The target was an N-acetylmuramoyl-L-alanine amidase domain-containing protein from unclassified Planctomycetota.

Target sequence, possibly a single domain: MYVTAIGLFIYQQFIGKERQFAIDIEKLCKVDVNENEWKYIVLHHSATDEGNAKRFGRYHREERKWPEGLAYHFVIGNGNGSGNGEIEVGERWTKQIHGAHTANMNLNQIAIGICLVGNFEEDNKPTKNQFISLANLVDYVSKRYKIPESNVIMHNQVVQKSTACPGKNFPYKELISKIVKSQTGKTL

Starting nanobody, numbered sequentially rather than by an antibody scheme: DVQLVESGGGLVNPGGSLRLSCAASGRTSYTAVMGWFRQAPGKEREFVVAINIVGETEDAVSLEGRFTISRDNAKNTVYLQINSLRPEDTAVYYCASLWWWNRERYSRPSEDTYWGQGTLVTVSS

Here is the predicted structure of the unmutated complex.
């Protein structure tokens, strides 16, 4: 059974079970190549009000001259140019190759890049659906690759003079609390 | 919340060396950017040195490289090696969990910064 991004969204609304969300994420992340040894997750925003993986990939390929295109492994849409909470899988994920989403090339070799469409520096926050999709994705990949919570980091923690990515309103503490609760059953 | 506990302070002679430790517990995901600050009597707290999760470091230029930070991510511990100690290095040294890898922000850390209780270093003649 094929599950599209829209089908995943509708399925989540009708079923409401966190276990079934994890199953859908597993199918979304499945790859047919040897998996890289991922050790970090780096969180990003697009710093735009709208967009999607294809548009960002075209920009990265054509303007930044990156032949692999989209710098991130995943893009999570906000409803403006993409589905609200839709997880788009980049070619770097399906091919299990390095990202181009930080200025640290060694980190790019072992860091999963996840980008939320939006600008979370001013008054905006990720949508509820973006946060749910993000939490489910991070929970899945961190469990699969045994990435400790200390290695789920924000872009501005590893890049000097980064303006804001993923923005001061990015709900990092809430994300980490949800992941720890899901993985340990404990609220910290 | 992350708890930060400094240790290794004490009394040393001028020219001596000291190694401080900062052990992090609780929410260790908040330790991606760690730093050391110090506060001498009657002075404001000042930035000493910082390290990020990938091991990059920055120090205060006025300290002339006498302060070296390192980290052991497996132990969630950050260290401060202080060499060629001078009487003006006498201060309470604080470990901090910073949020941004950005030199412009170290002089005025955010309100969300987590601080340890401090450890006293006294340099006497």
């Amino acid at each position: 059974m094929y599950v599209t991004a829209i089908g995943l969204f509708i399925y989540q609304q009708f079923i409401g079970k966190e276990r079934q969300f994890a199953i859908d994420i597993e199918k979304l992340c499945k790859v047919d190549v040897n998996e890289n040894e991922w050790k970090y997750i780096v969180l990003h925003h697009s710093a735009t009000d709208e967009g999607n993986a294809k548009r960002f990939g075209r920009y990265h390929r054509e303007e930044r001259k990156w032949p692999e295109g989209l710098a991130y492994h995943f893009v999570i849409g906000n409803g403006n140019g993409s589905g609200n909470g839709e997880i788009e899988v980049g070619e770097r994920w399906t091919k299990q190759i390095h990202g181009a989403h930080t200025a640290n090339m060694n980190l790019n070799q072992i860091a999963i890049g996840i980008c939320l469409v939006g600008n979370f520096e001013e008054d905006n926050k990720p949508t509820k659906n973006q946060f749910i999709s993000l939490a489910n994705l991070v929970d899945y990949v961190s469990k699969r690759y045994k990435i400790p919570e200390s290695n789920v980091i924000m872009h501005n923690q590893v890049v000097q003079k980064s303006t804001a990515c993923p923005g001061k309103n990015f709900p990092y503490k809430e994300l980490i609390s949800k992941i720890v609760k899901s993985q340990t059953g404990k609220t910290l | 919340d992350v708890q930060l506990v400094e240790s290794g302070g004490g009394l040393v002679n001028p020219g001596g060396s000291l190694r401080l430790s900062c052990a992090a517990s609780g929410r260790t995901s908040y330790t991606a950017v760690m730093g050391w600050f110090r506060q001498a009597p009657g002075k404001e707290r000042e930035f000493v040195v910082a390290i990020n999760i990938v091991g990059e470091t920055e120090d205060a230029v006025s300290l002339e490289g006498r302060f070296t930070i390192s980290r052991d991510n497996a132990k969630n511990t950050v260290y401060l090696q202080i060499n060629s100690l001078r009487p003006e290095d006498t201060a309470v040294y604080y470990c901090a969990s910073l949020w941004w890898w950005n030199r412009e922000r170290y002089s005025r850390p955010s309100e969300d910064t987590y601080w340890g209780q401090g450890t006293l270093v006294t340099v006497s003649s």

All structures and binding effects described here were inferred by computation, not measured.

The first step, R27A+N102F, underperformed the starting nanobody in silico. In CDR1, R27 had lain against target I176 and L188 and hydrogen-bonded to the L188 backbone, whereas alanine only grazed L188. Nearby, binder S29 lost its hydrogen bonds to target E149 and Y172. In CDR3, F102 gained packing against target N156, S162, T163 and A164, which apparently did not offset those losses. The start remained the parent sequence.

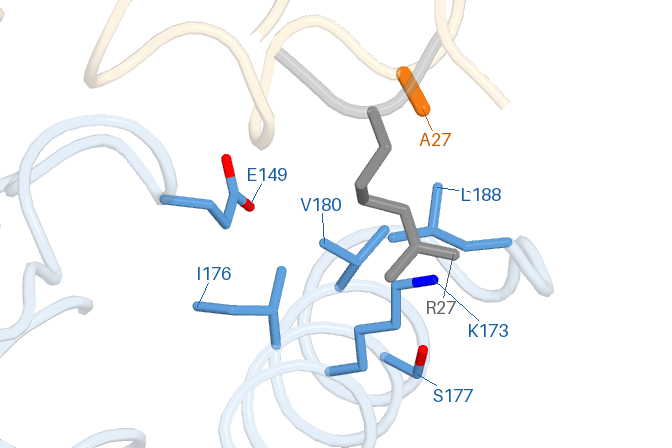
R27A near target I176, V180 and L188, with the old side chain gray, the new one orange and target residues blue. Here and below, any dashes link polar atoms that lie close in one sampled model; the description keeps to bonds found in a majority of the models.

With N52H+W101S, the modelled interaction became much weaker, and no reliable pose emerged. N52 in CDR2 had only brushed target Q157 and V158, but W101 in CDR3 had covered target Q157 through Q160 and made a backbone-to-backbone hydrogen bond with N156. Serine may have left too much of that stretch uncovered, or histidine may have crowded it.

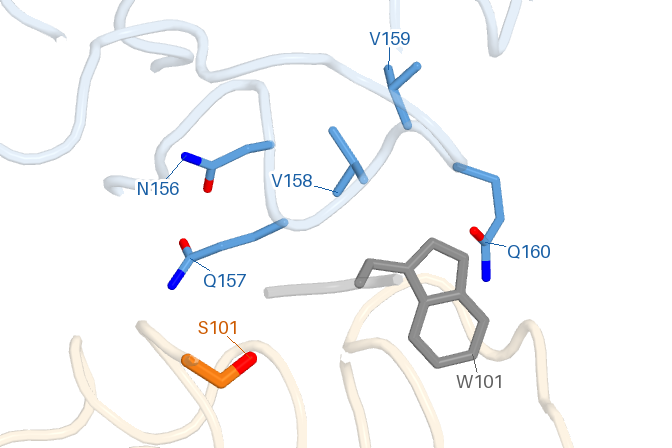
W101S laid onto the parent's pose, beside target N156 through Q160.

E58Y+W101F fell far short of the parent sequence in silico and could not be placed with confidence. Phenylalanine kept an aromatic ring at binder position 101, though a smaller one, while tyrosine replaced the CDR2 carboxylate that had hydrogen-bonded to target Q160. Both edits affected partners of Q160, and their effects could not be separated.

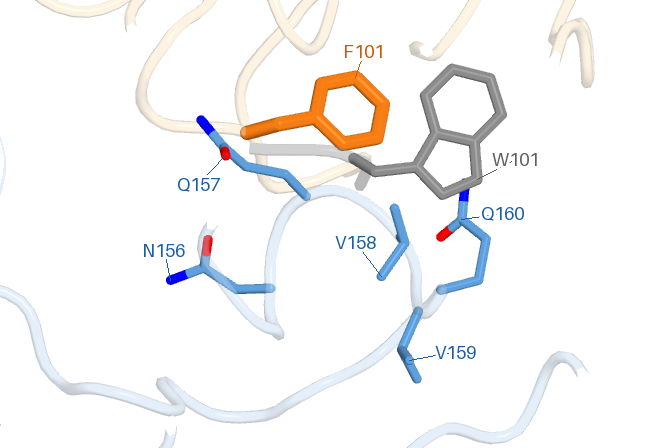
W101F superimposed on the parent's pose, with target N156 through Q160.

The CDR1 pair S29T+V33Y weakened the modelled interaction sharply, leaving the pose uncertain. S29 had hydrogen-bonded to target E149 and Y172 and rested against I176, and V33 had packed against target Q157. Threonine retained a hydroxyl but added a branch, and tyrosine was much larger than valine, so crowding at either site was plausible.

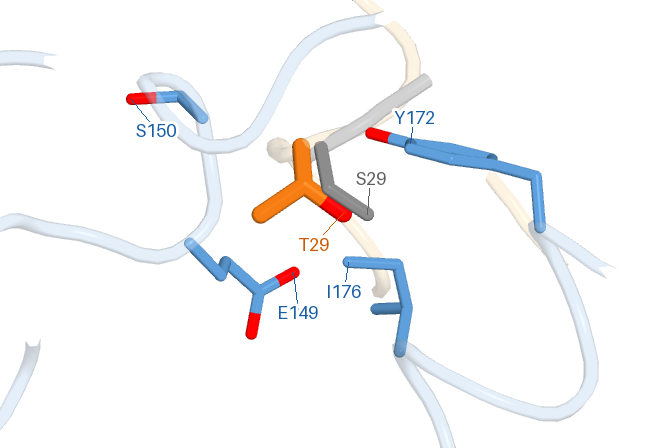
S29T laid onto the parent's pose, near target E149, S150, Y172 and I176.

Y30W+W99Y underperformed by a wide margin in silico, with no dependable pose. Y30 in CDR1 and W99 in CDR3 had both leaned on target Y172 and K173, and W99 also reached M154. Exchanging the rings preserved aromatic character, which suggested that shape mattered on this shared patch.

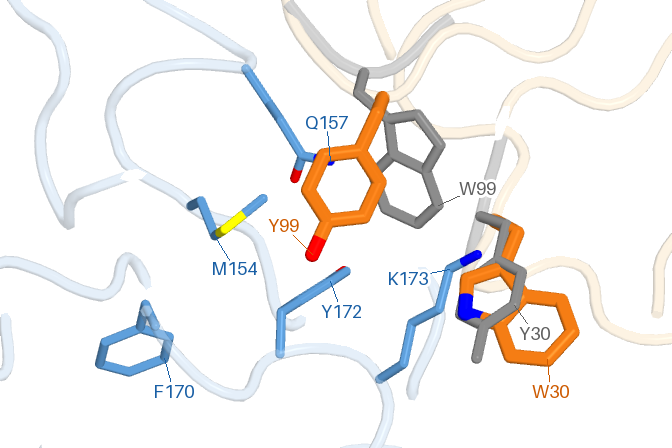
Y30W and W99Y with target M154, Y172 and K173.

The CDR3 step D112Q+Y114W made the modelled interaction weaker. Y114 had hydrogen-bonded to target K173, but tryptophan, with no hydroxyl to accept that bond, scarcely reached it. D112 had been in faint contact with the same lysine, and neutral glutamine kept no lasting contact. The lysine probably preferred the original hydroxyl and negative charge. None of the edits so far was kept.

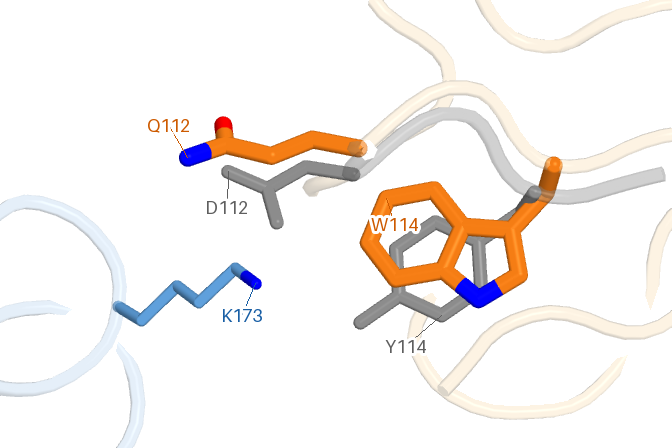
D112Q and Y114W beside target K173.

Y30F+W99I outperformed the parent sequence in silico. F30 kept the packing against target Y172 and K173 and extended it to I176 and L188, nonpolar neighbours suited to a ring without a hydroxyl. I99 gave up target M154 and Y172, stayed against K173 and formed a backbone hydrogen bond to Q157.

The surrounding contacts shifted too. Binder W100 picked up target M154, and binder N52 and T57 gained hydrogen bonds to Q157 and Q160, respectively. Binder S29 loosened from target E149 and Y172, and binder V54 left L107. The smaller residue at 99 may have let the loops settle differently, but neither edit could be credited alone. Both were carried forward in the new parent sequence.

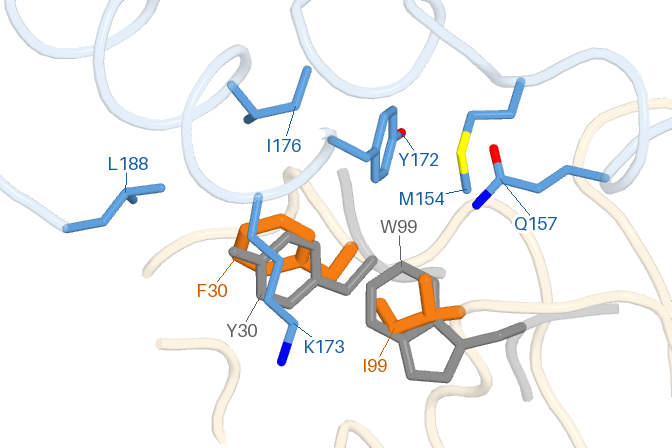
Y30F and W99I among target M154, Q157, Y172, K173, I176 and L188.

After I99V+D112E, the modelled interaction was far weaker. V99 kept the backbone bond to target Q157 but, one carbon shorter, no longer packed against K173. E112 reproduced the packing and backbone bond that D112 now made with that lysine. Elsewhere, binder T57 lost its bond to target Q160, while binder S29 regained packing on E149 and W101 its backbone bond with N156. These modest changes did not readily explain so large a drop.

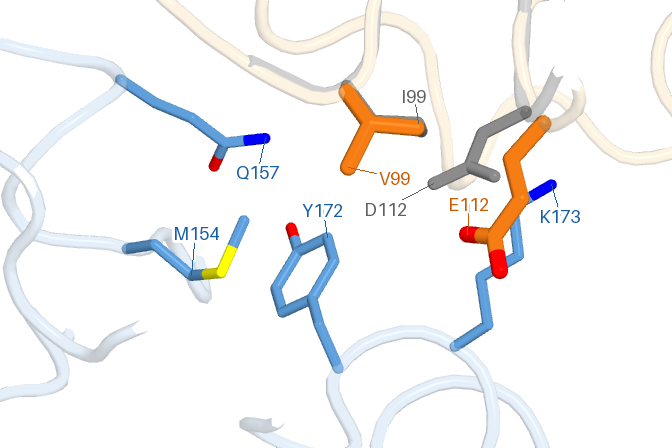
I99V and D112E with target Q157, Y172 and K173.

F30G+Y114F performed far below the parent sequence in silico and gave no trustworthy pose. Glycine removed the ring that had spanned target Y172, K173, I176 and L188 and would also have made CDR1 more flexible. F114 lacked the hydroxyl that had bonded to K173, so the lysine probably lost support from two sides.

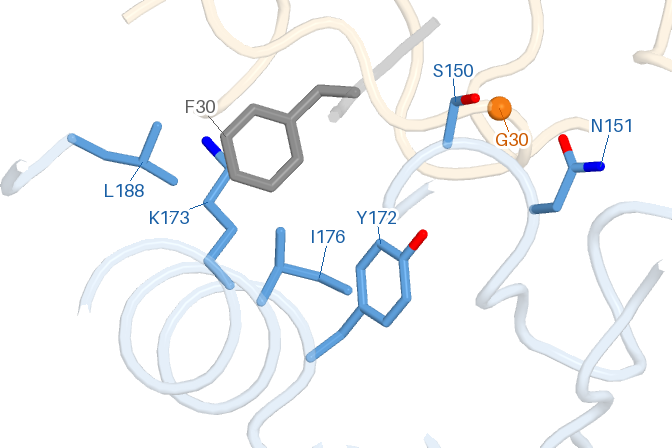
F30G laid onto the parent's pose, near target Y172, K173, I176 and L188.

In CDR2, I53L+T57S greatly weakened the modelled interaction, and the pose became unreliable. I53 had packed against target Y40 and I153, while T57 had bonded to Q160 through its backbone. Both edits were chemically mild, but each removed a branch close to the main chain, which may have altered the packing or the loop's shape.

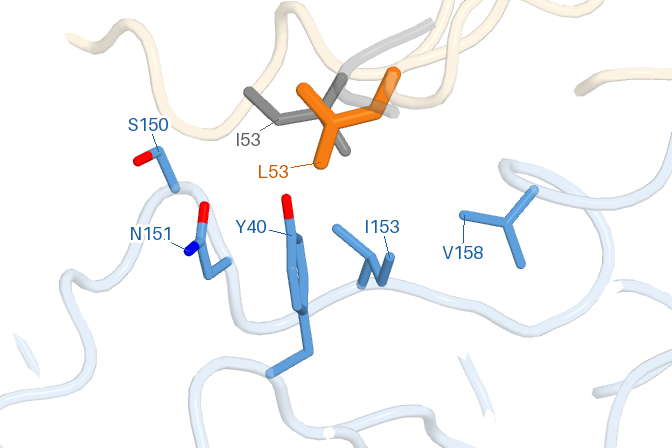
I53L beside target Y40, I153 and V158.

T28R+W100R underperformed heavily in silico, with no convincing placement. T28 in CDR1 had only skimmed target S150, whereas W100 in CDR3 had lain across target M154, N156, G167 and K168. Arginine there replaced a broad ring with a positive charge close to K168, a likely mismatch, although T28R may have contributed.

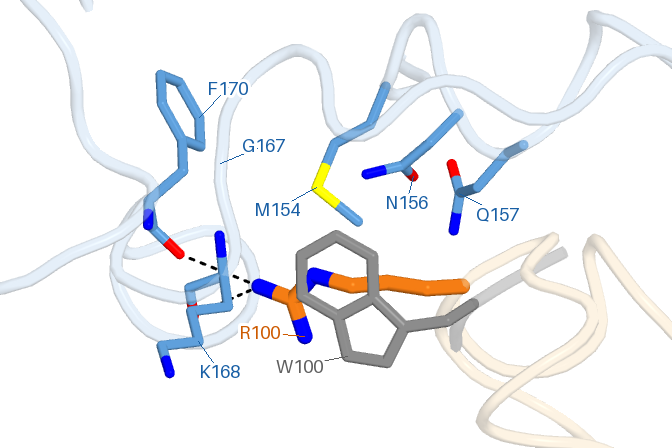
W100R with target M154, N156, G167 and K168.

S29W+F30I left the modelled interaction much weaker and the pose unresolved. In this parent sequence, S29 made only glancing contacts with target E149, S150, I176, V180 and L188, but that did not guarantee room for tryptophan. Isoleucine kept position 30 nonpolar while giving up the flat ring against target Y172 and I176.

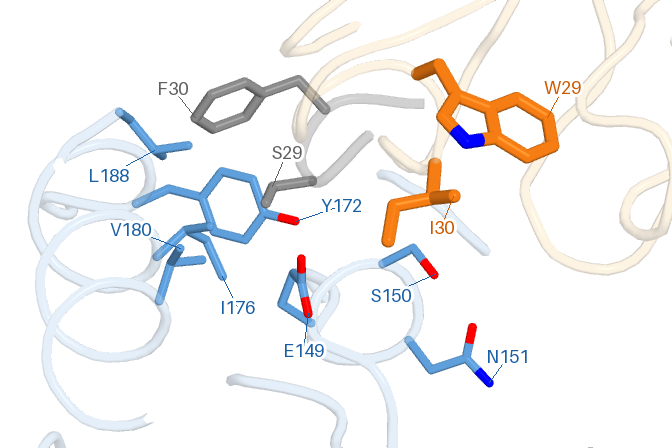
S29W and F30I superimposed on the parent's pose, near target E149, S150, Y172 and I176.

S29W+N102L also trailed the parent sequence badly in silico and yielded no reliable pose. Here F30 was intact, and the second edit replaced a residue that had merely brushed target S162. Tryptophan at binder position 29 was common to this step and the previous one, which pointed to its bulk without isolating it.

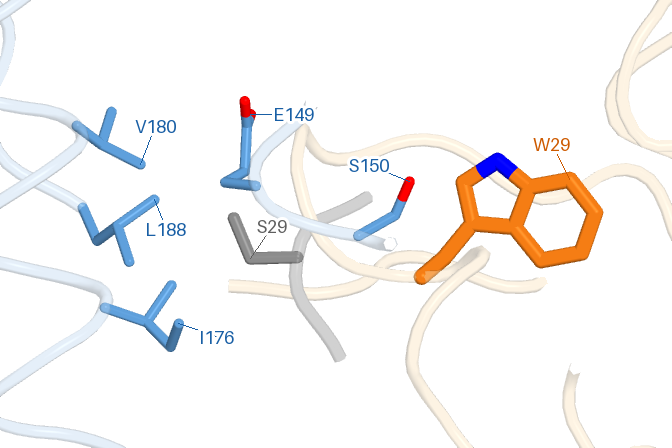
S29W laid onto the parent's pose, with target E149, S150, I176, V180 and L188.

With S29V+F30V, the modelled interaction weakened markedly and no pose could be trusted. Valine at 29 had no hydroxyl to offer target E149, and valine at 30 was probably too short to span the surface from Y172 to L188. Two adjacent branched residues may also have constrained CDR1.

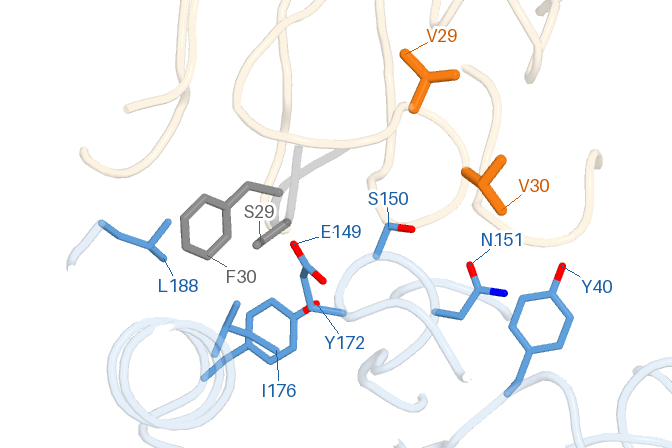
S29V and F30V laid onto the parent's pose, near target E149, Y172, I176 and L188.

F30Y+Y114Q underperformed in silico, though it retained a pose. The restored tyrosine packed only against target K173, giving up Y172, I176 and L188. Q114 made no persistent contact, and binder D112 lost its backbone bond to K173. Binder R27 gained packing on target V180, apparently too little to compensate. The contacts suggested a cost from both edits.

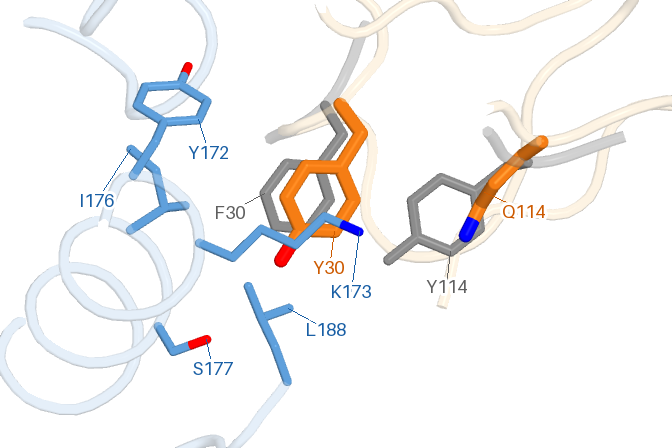
F30Y and Y114Q with target Y172, K173, I176 and L188.

F30V+N102H produced a far weaker modelled interaction, without a credible pose. Since N102 had hardly touched target S162, the loss of the F30 ring from the Y172 and I176 patch seemed the likelier cause, though histidine could have disturbed CDR3.

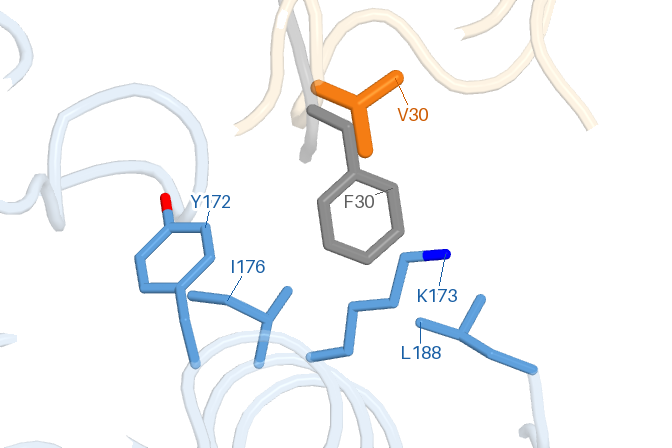
F30V beside target Y172, K173, I176 and L188.

F30L+R103G lagged far behind in silico, and its placement was uncertain. R103 had only grazed target S162, but glycine could have loosened CDR3. Leucine, though nonpolar and longer than valine, lacked the flat face that F30 had presented to target Y172 and I176. Every aliphatic replacement at 30 had fared poorly, each alongside a second edit, and the parent sequence still carried only Y30F+W99I.

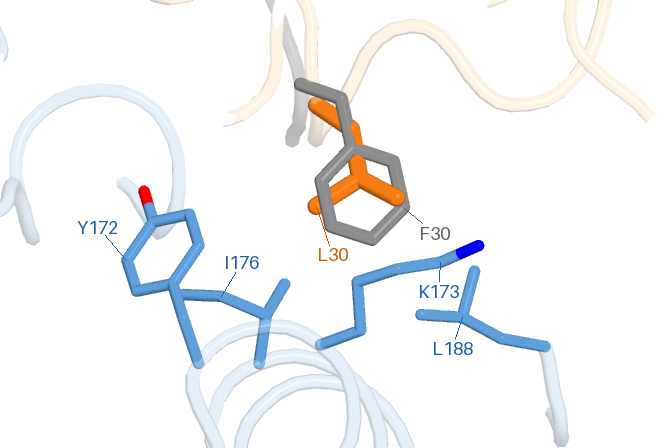
F30L beside target Y172, K173, I176 and L188.

V33L+W101M made the modelled interaction stronger. W101 had packed against target Q157 and Q160 and hydrogen-bonded to the backbone of V159 and Q160, yet M101 only brushed N156. L33 touched Q157 more lightly than valine had, and binder N52 lost its bond to that residue. The one gain was binder A32 packing against target I153. The contacts did not account for the improvement, although a flexible methionine may have eased the fit. Both edits were kept.

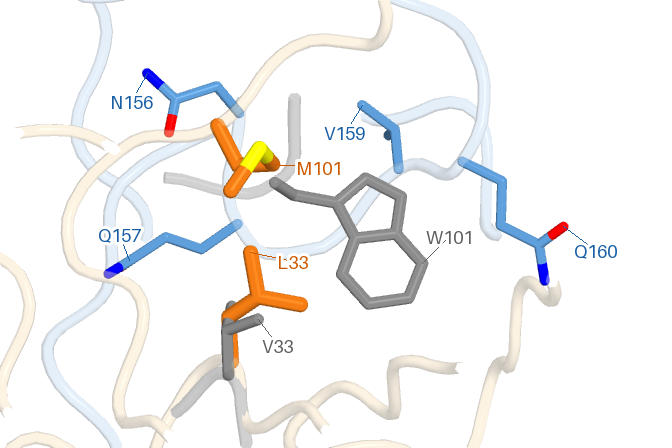
V33L and W101M with target N156, Q157, V159 and Q160.

The best design overall combined Y30F+V33L+W99I+W101M and far outperformed the start in silico, with moderate confidence in its predicted interface.

Final sequence: DVQLVESGGGLVNPGGSLRLSCAASGRTSFTALMGWFRQAPGKEREFVVAINIVGETEDAVSLEGRFTISRDNAKNTVYLQINSLRPEDTAVYYCASLIWMNRERYSRPSEDTYWGQGTLVTVSS

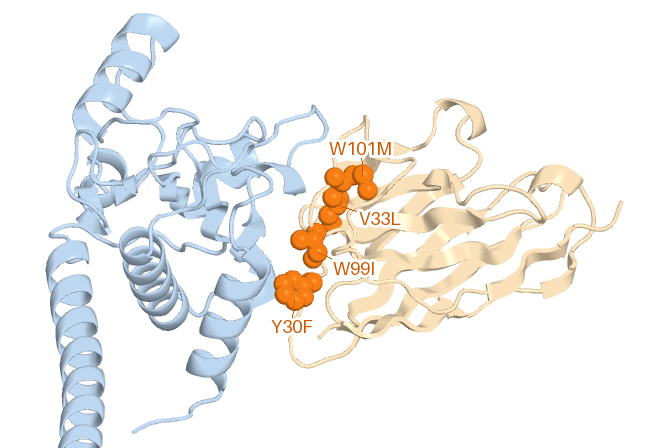
The final complex, with the target pale blue, the binder pale orange and side chains that differ from the start as orange spheres.

Taken together, the predictions favored a binder that surrounded target K173. That meant phenylalanine at 30, also covering target Y172 and I176; isoleucine at 99, with its backbone bonded to target Q157; aspartate at 112, forming a salt bridge to the lysine; and tyrosine at 114, offering it a hydroxyl. They also favored a broad ring at 100 over target M154, N156 and K168, a small polar serine at 29 for target E149, and nonpolar A32, I53 and V54 against the patch formed by target Y40 and I153. Binder T28 against target I176 and V180, N52 against V158, and E56 at N104 and Q160 completed the final interface. Leucine at 33 and methionine at 101 were favored as a pair despite little direct contact.

Because edits always came in pairs, the cautions remained inferences. The predictions disfavored bulk or branching at 29, loss of the ring at 30, shortening at 99, positive charge at 100, replacing Y114, and even mild changes to the I53 and T57 pair.